Designing a minibinder against Cas2

The target is the CRISPR-associated endoribonuclease Cas2 from Bacillales, and the binder is a 63-residue helical miniprotein.

Target sequence: MRRYVIVSYDISDPRRWRKVYKIVRGYGTHIQYSVFLCQLTERDEAELRELLLDVIHHSMDQVIFARLGTVQSKAAERNMTCIGRDFVPMDLKGFVF

Starting binder: DQVIEDLAEAINDNFGDDQEMILGFASYLSSVLDRTGRPFASLSRDEIFEVVREFKAEVARRQ

This is the structural model for those sequences.
């Protein structure tokens, strides 16, 4: 099943940034700057993660996947994951919902 | 896809490139969808913008 996912990235190097942009552009609609809205199957998301892992700097860069809503059977699934540097609660301006 | 366009408009108009606000909004929106049992694709433009307004009010209240 496809689900809507906001993909938001913070890439410190311009060359890596352009590579990430080109990859993510293949999976969704550019909203602005480093933010895309994608409609992804689980396979699409896995493929996207693999492509991005090959490009990003694993300690300096961050890509966040924020899933919007769930299939009824997955209501308790965690909706936000990341690759690269660790995601911390402060990344949400201290707001956790 | 209209729901994608509506969400993009809401994000652009209200948060610009503020990644923390965008992610906070995504978290808030997901909680609303979970609480109401509604799929994201079922939201109208007005409903998306209402969720934006509710999120912004919540952020302001927590400041």
């Amino acid at each position: 099943m496809r689900r809507y996912v906001i993909v938001s990235y913070d890439i410190s190097d311009p060359r890596r940034w352009r590579k990430v942009y080109k990859i993510v552009r293949g999976y969704g609609t550019h909203i602005q700057y480093s933010v895309f809205l994608c409609q992804l199957t689980e396979r699409d998301e896995a493929e996207l993660r693999e492509l991005l892992l090959d490009v990003i700097h694993h300690s300096m860069d961050q890509v966040i996947f924020a899933r919007l809503g769930t299939v009824q059977s997955k209501a308790a699934e965690r909706n936000m994951t990341c690759i690269g540097r660790d995601f911390v609660p402060m990344d949400l301006k201290g707001f956790v919902f | 896809d209209q729901v994608i366009e509506d969400l993009a408009e809401a994000i652009n108009d209200n948060f610009g490139d503020d990644q923390e606000m965008i992610l906070g909004f995504a978290s808030y929106l997901s909680s609303v969808l979970d609480r109401t049992g509604r799929p994201f694709a079922s939201l109208s433009r007005d409903e998306i913008f209402e969720v934006v307004r509710e999120f912004k009010a919540e952020v302001a209240r927590r400041q």

The site spans target strands bearing Tyr4, Ser8, Leu37 and Ile64, the loop from Leu68 to Val71, and the C-terminal tail with Phe95 and Phe97. The binder's second helix runs across it, flanked by the first and third.

All structures and binding effects here come from computer prediction, not from laboratory measurement. Each candidate is compared with its parent, the best design up to that point. Substitutions are always in the binder.

1. Q: What follows from changing Gly24 to Ile and Ser27 to Ala, both in the second helix? A: The pair is predicted to stabilize the complex, and this candidate becomes the parent. Gly24 only grazes the target's Leu92 and Phe97, whereas Ile24 nestles against Leu92, Phe95 and Phe97. Position 27 stays in slight contact with the target's Met80 and Phe97. Filling a hydrophobic gap is a plausible reason, but both new residues also suit a helix better, and neither can be credited alone.

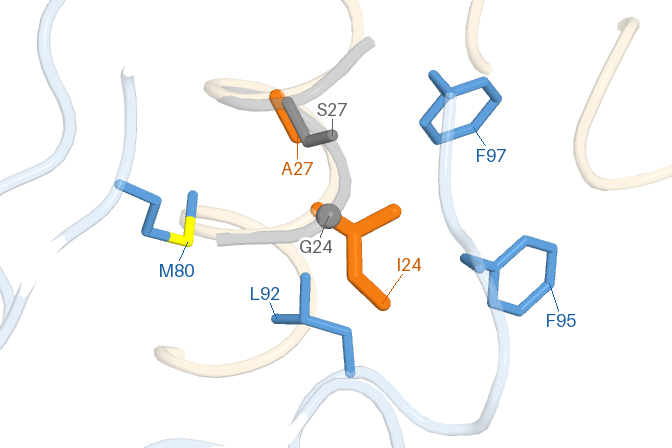
Gly24 to Ile and Ser27 to Ala beside target Met80, Leu92, Phe95 and Phe97, with old side chains gray, new ones orange and target residues blue. Each close-up shows one of several predicted models, with close polar atoms joined by dashes; the text follows the consensus of the predictions, so the two can differ.

2. Q: What does Ala41 to Pro do in the loop after the second helix? A: It ranks better and is carried forward. Both residues lie against the target's Tyr4. Elsewhere, binder Asp34 gains contact with target Gly69, and binder Ser30 trades a hydrogen bond to target Asn79 for packing. Proline restricts the backbone and may hold this loop in a useful shape.

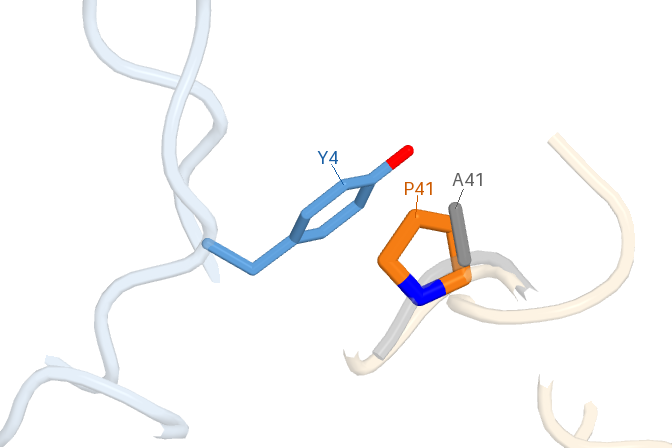
Ala41 to Pro beside target Tyr4.

3. Q: How does Leu29 to Ile fare in the second helix? A: It ranks far worse, so the parent stays. Leu29 rests against the target's Leu68, which Ile29 hardly reaches. The two side chains are equally large, but isoleucine branches next to the backbone, which probably puts its bulk in the wrong place.

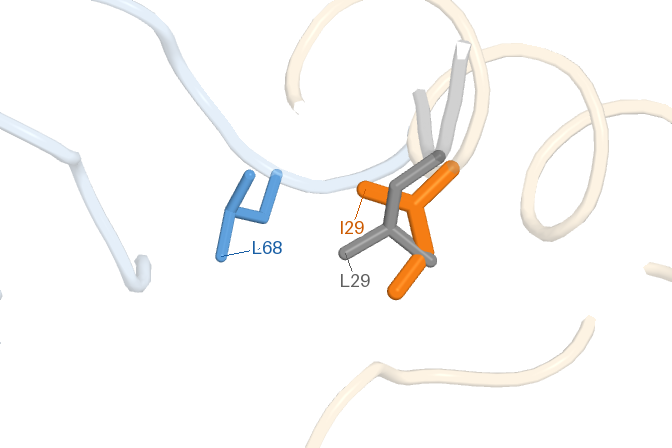
Leu29 to Ile beside target Leu68.

4. Q: What about Phe40 to Leu, in the loop after the second helix? A: The model predicts strong destabilization, and the substitution is dropped. Leu40 still meets the target's Tyr4 and Leu68, but binder Leu33 loses Leu68 and binder Glu20 loses its salt bridge to target Lys93. The larger, flat ring may support the surrounding packing in a way leucine cannot.

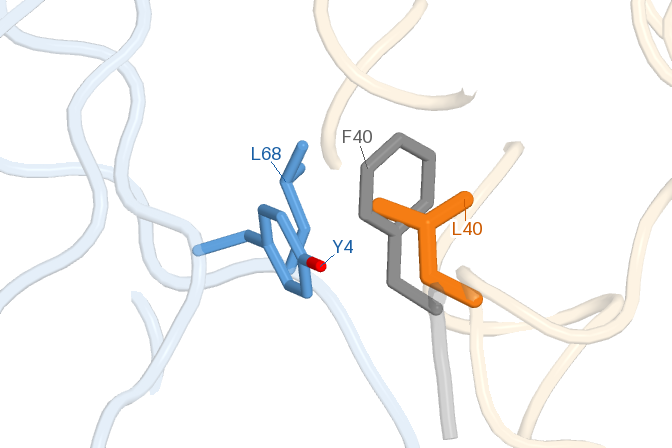
Phe40 to Leu with target Tyr4 and Leu68.

5. Q: What happens when Asp34, late in the second helix, changes to Asn? A: The candidate ranks worse and is set aside. Asp34 touches the target's Gly69 and hydrogen-bonds to Asn79 and to the backbone and side chain of Thr70. Asn34 keeps only the Thr70 backbone bond. Their shapes are similar, so the loop seems to prefer a carboxylate, which accepts hydrogen bonds through both oxygens.

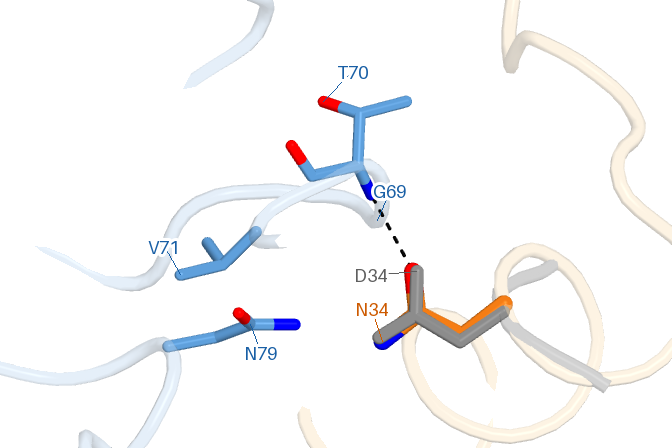
Asp34 to Asn with target Gly69, Thr70, Val71 and Asn79.

6. Q: What is the effect of Asp17 to Ala, in the loop before the second helix? A: It is predicted to destabilize the complex and is not kept. Asp17 lies against the target's Tyr33, while Ala17 only brushes Gln32. Farther away, binder Arg62 loses its hold on target Val96 and Phe97. The lost Tyr33 contact may matter, as may aspartate's ability to cap the start of a helix.

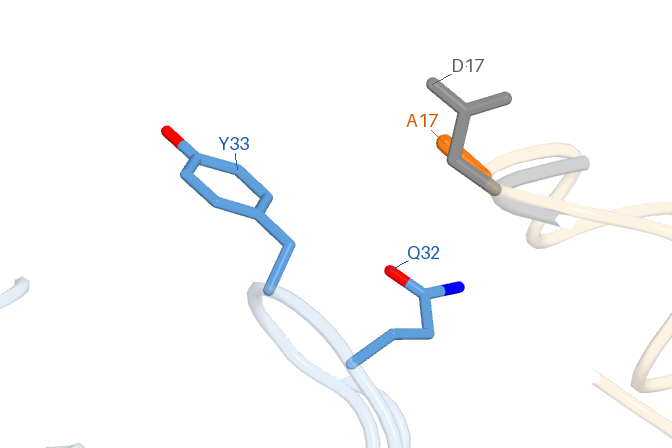
Asp17 to Ala near target Gln32 and Tyr33.

7. Q: How do Tyr28 to His and Asp34 to Gln perform together in the second helix? A: They rank far worse, leaving the parent in place. His28 retains the contact with the target's Phe97. Gln34 gives up Gly69, Thr70 and Asn79 for a hydrogen bond to the backbone of target Val71. That fits a preference for aspartate, although the smaller ring at position 28 may share the cost.

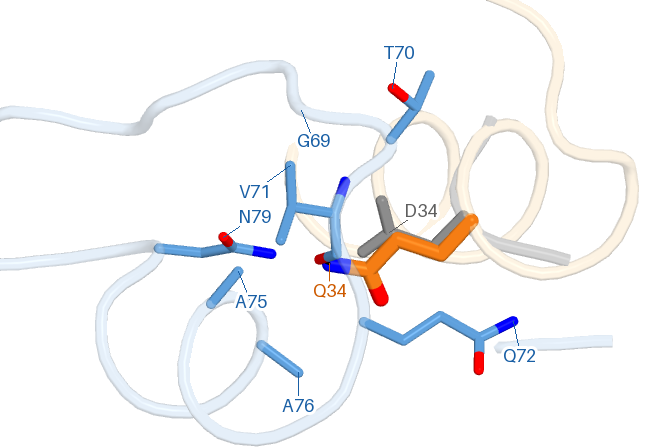
Asp34 to Gln among target Gly69, Thr70, Val71, Gln72, Ala75, Ala76 and Asn79.

8. Q: Where does Leu23 to His, in the second helix, leave the design? A: The predicted complex is much less stable, and the parent is retained. Like leucine, His23 sits against the target's Ser8 and Ile64, and it adds a hydrogen bond to Ser8. That bond probably cannot repay the cost of burying a polar ring in a largely hydrophobic spot.

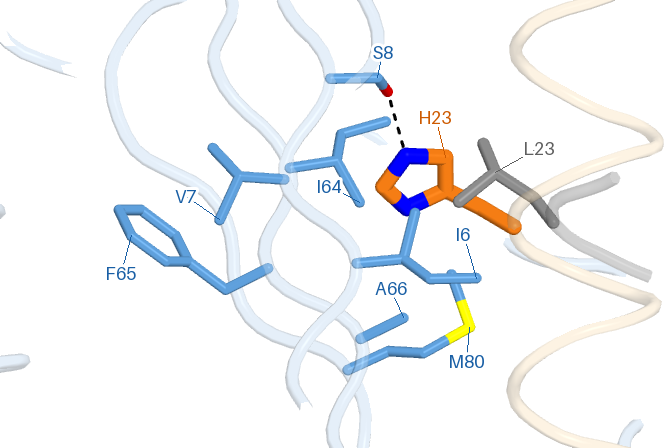
Leu23 to His amid target Ile6, Val7, Ser8, Ile64, Phe65, Ala66 and Met80.

9. Q: What comes of Glu20 to Gln, early in the second helix? A: This candidate ranks better and becomes the parent. The salt bridge to the target's Lys93 disappears, but Gln20 still touches that lysine and hydrogen-bonds to the backbone of Met90 and Asp91. Binder Leu23 also leaves target Ser8 and gains Met80 and Leu92. An amide can donate hydrogen bonds to backbone carbonyls, as a charged carboxylate cannot, which may outweigh the salt bridge.

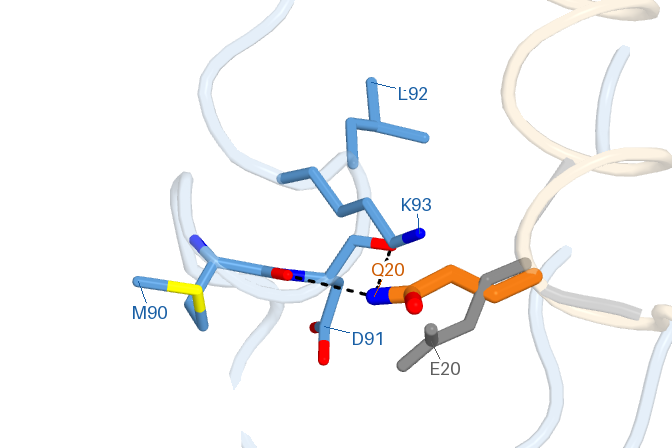
Glu20 to Gln with target Met90, Asp91, Leu92 and Lys93.

10. Q: How does Leu29 to Ile fare in this new parent? A: It ranks worse and is not adopted. Again the contact with the target's Leu68 fades to a graze. The penalty is smaller than before, but the repeat suggests that leucine's shape matters here.

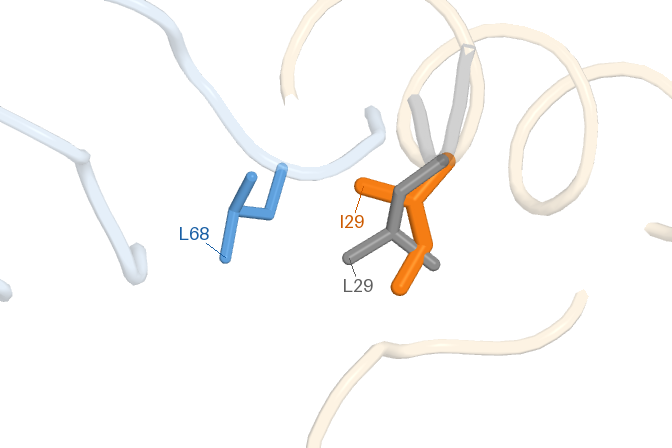
Leu29 to Ile next to target Leu68.

11. Q: What does Ile24 to Glu do in the second helix? A: It is predicted to destabilize the complex greatly, so Ile24 stays. Isoleucine touches the target's Leu92, Lys93, Phe95 and Phe97, whereas glutamate finds no lasting partner. Binder Gln20 also loses target Met90 and Lys93. Despite the nearby lysine, this patch appears to need a hydrophobic side chain.

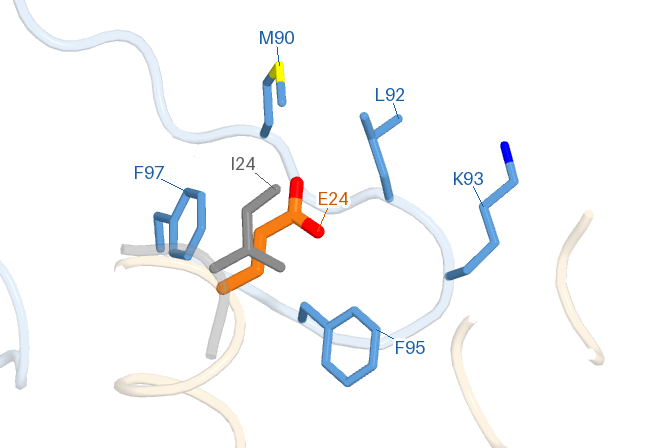
Ile24 to Glu with target Met90, Leu92, Lys93, Phe95 and Phe97.

12. Q: What results from Ser31 to Arg in the second helix? A: The candidate ranks far worse and is discarded. Arg31 keeps serine's contact with the target's Phe97 and adds a hydrogen bond to its backbone. However, binder Ala27 loses Phe97, Leu23 loses target Leu92, and Gln20 loses its bond to target Met90. The long side chain may unsettle the target's tail.

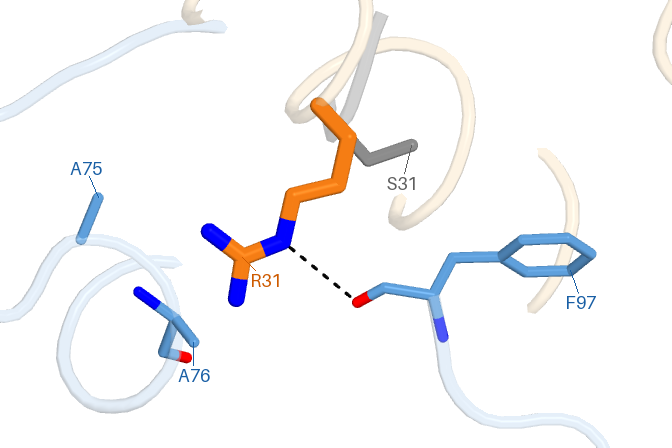
Ser31 to Arg near target Ala75, Ala76 and Phe97.

13. Q: What about Ser31 to Thr together with Glu58 to Lys, in the third helix? A: Predicted stability falls sharply, and neither is kept. Thr31 still touches the target's Phe97, and Lys58 meets it more closely than glutamate does. Yet binder Gln20 loses target Met90, Asp91 and Lys93. Crowding around Phe97 could explain this, but the extra bulk at position 31 cannot be separated from the charge reversal at 58.

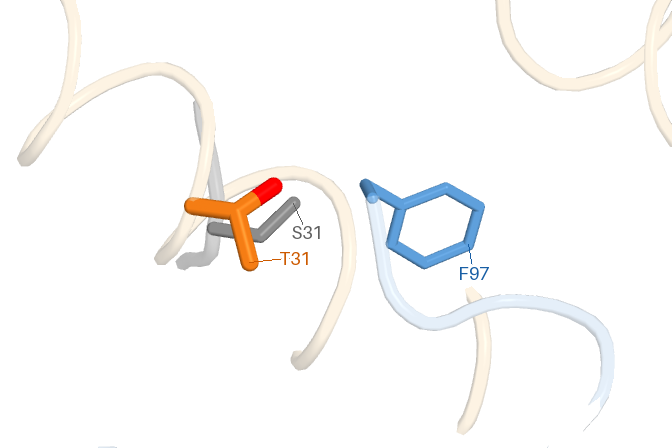
Ser31 to Thr beside target Phe97.

14. Q: How does the design respond to Leu23 to Lys? A: It ranks far worse, and the parent stands. Leu23 fits among the target's Ile64, Met80 and Leu92. Lys23 keeps Ile64, reaches Phe87 and hydrogen-bonds to Gln62, but its positive charge approaches the target's Arg85. Lost hydrophobic packing and charge repulsion probably both contribute.

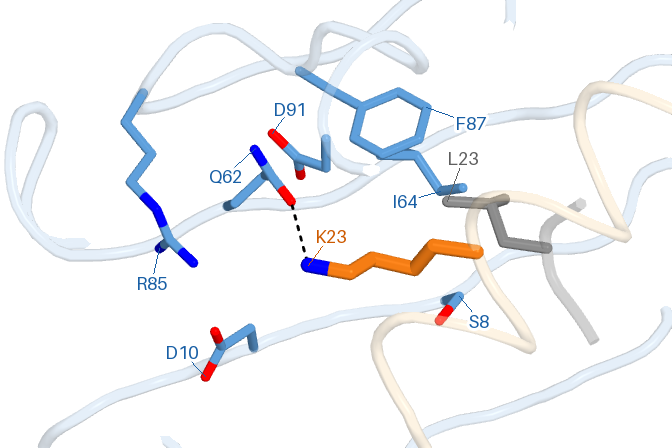
Leu23 to Lys with target Ser8, Asp10, Gln62, Ile64, Arg85, Phe87 and Asp91.

15. Q: What follows from Met21 to Tyr with Leu23 to Phe, both in the second helix? A: The pair is predicted to be strongly destabilizing and is rejected. Met21 only skims the target's Lys93, and Tyr21 makes no steady contact. Phe23 keeps target Met80 but exchanges Ile64 and Leu92 for Phe87 and Pro89, and the binder shifts on the target. The ring may fit poorly in leucine's space, though Tyr21 could also be responsible.

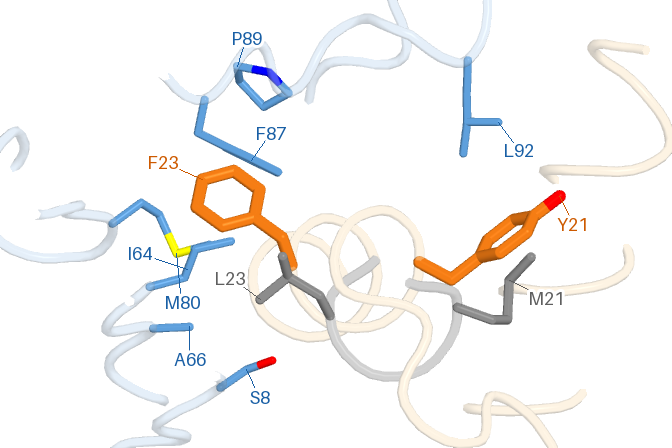
Leu23 to Phe and Met21 to Tyr, with target Ser8, Ile64, Ala66, Met80, Phe87, Pro89 and Leu92.

16. Q: How do Val3 to Ile, in the first helix, and Asp34 to Tyr fare together? A: They rank worse, so the parent is unchanged. Ile3 meets the target's Tyr4 as valine does. Tyr34 loses aspartate's hydrogen bonds and only brushes target Gln72 and Ala76, while binder Ser30 loses its bonds to target Gly69 and Asn79. The broken polar network is the likelier cause, although neither substitution is tested alone.

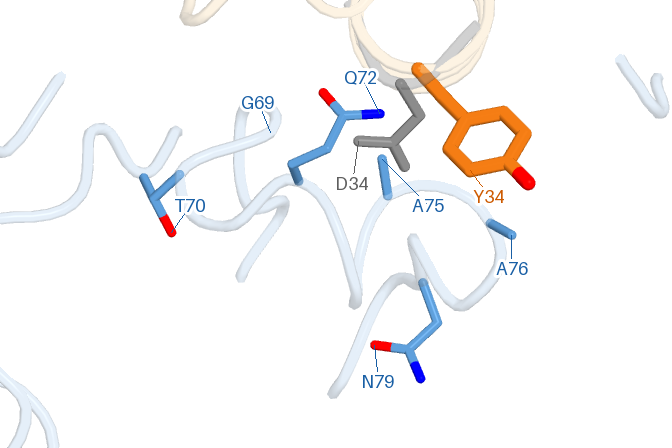
Asp34 to Tyr with target Gly69, Thr70, Gln72, Ala75, Ala76 and Asn79.

The best design overall is candidate 9, which carries Glu20 to Gln, Gly24 to Ile, Ser27 to Ala and Ala41 to Pro. It ranks far better than the starting binder, and its interface is predicted with confidence.

Final binder: DQVIEDLAEAINDNFGDDQQMILIFAAYLSSVLDRTGRPFPSLSRDEIFEVVREFKAEVARRQ

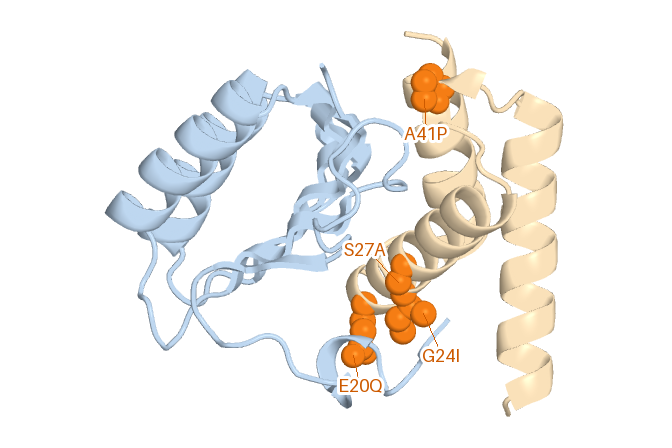
The whole final complex, with the target pale blue, the binder pale orange and side chains that differ from the start as orange spheres.

For this target, the predictions favor a second helix with well-fitted hydrophobic side chains: Leu23 against the target's Ile64, Met80 and Leu92, Ile24 against Leu92, Phe95 and Phe97, and Leu29 against Leu68. In the following loop, they favor aromatic Phe40 and rigid Pro41 beside the target's Tyr4. The preferred polar residues are Gln20 for the target backbone at Met90 and Asp91, Asp34 for Thr70 and Asn79, and Asp17 just before the helix. Small residues at binder positions 27 and 31 appear to suit the target's Phe97.

The predictions argue against polar or charged replacements at binder positions 23 and 24, branching near the backbone at 29, a smaller side chain at 40 and loss of the carboxylate at 34. Extra bulk at 23 or 31 also looks unfavorable, even when it brings a new contact.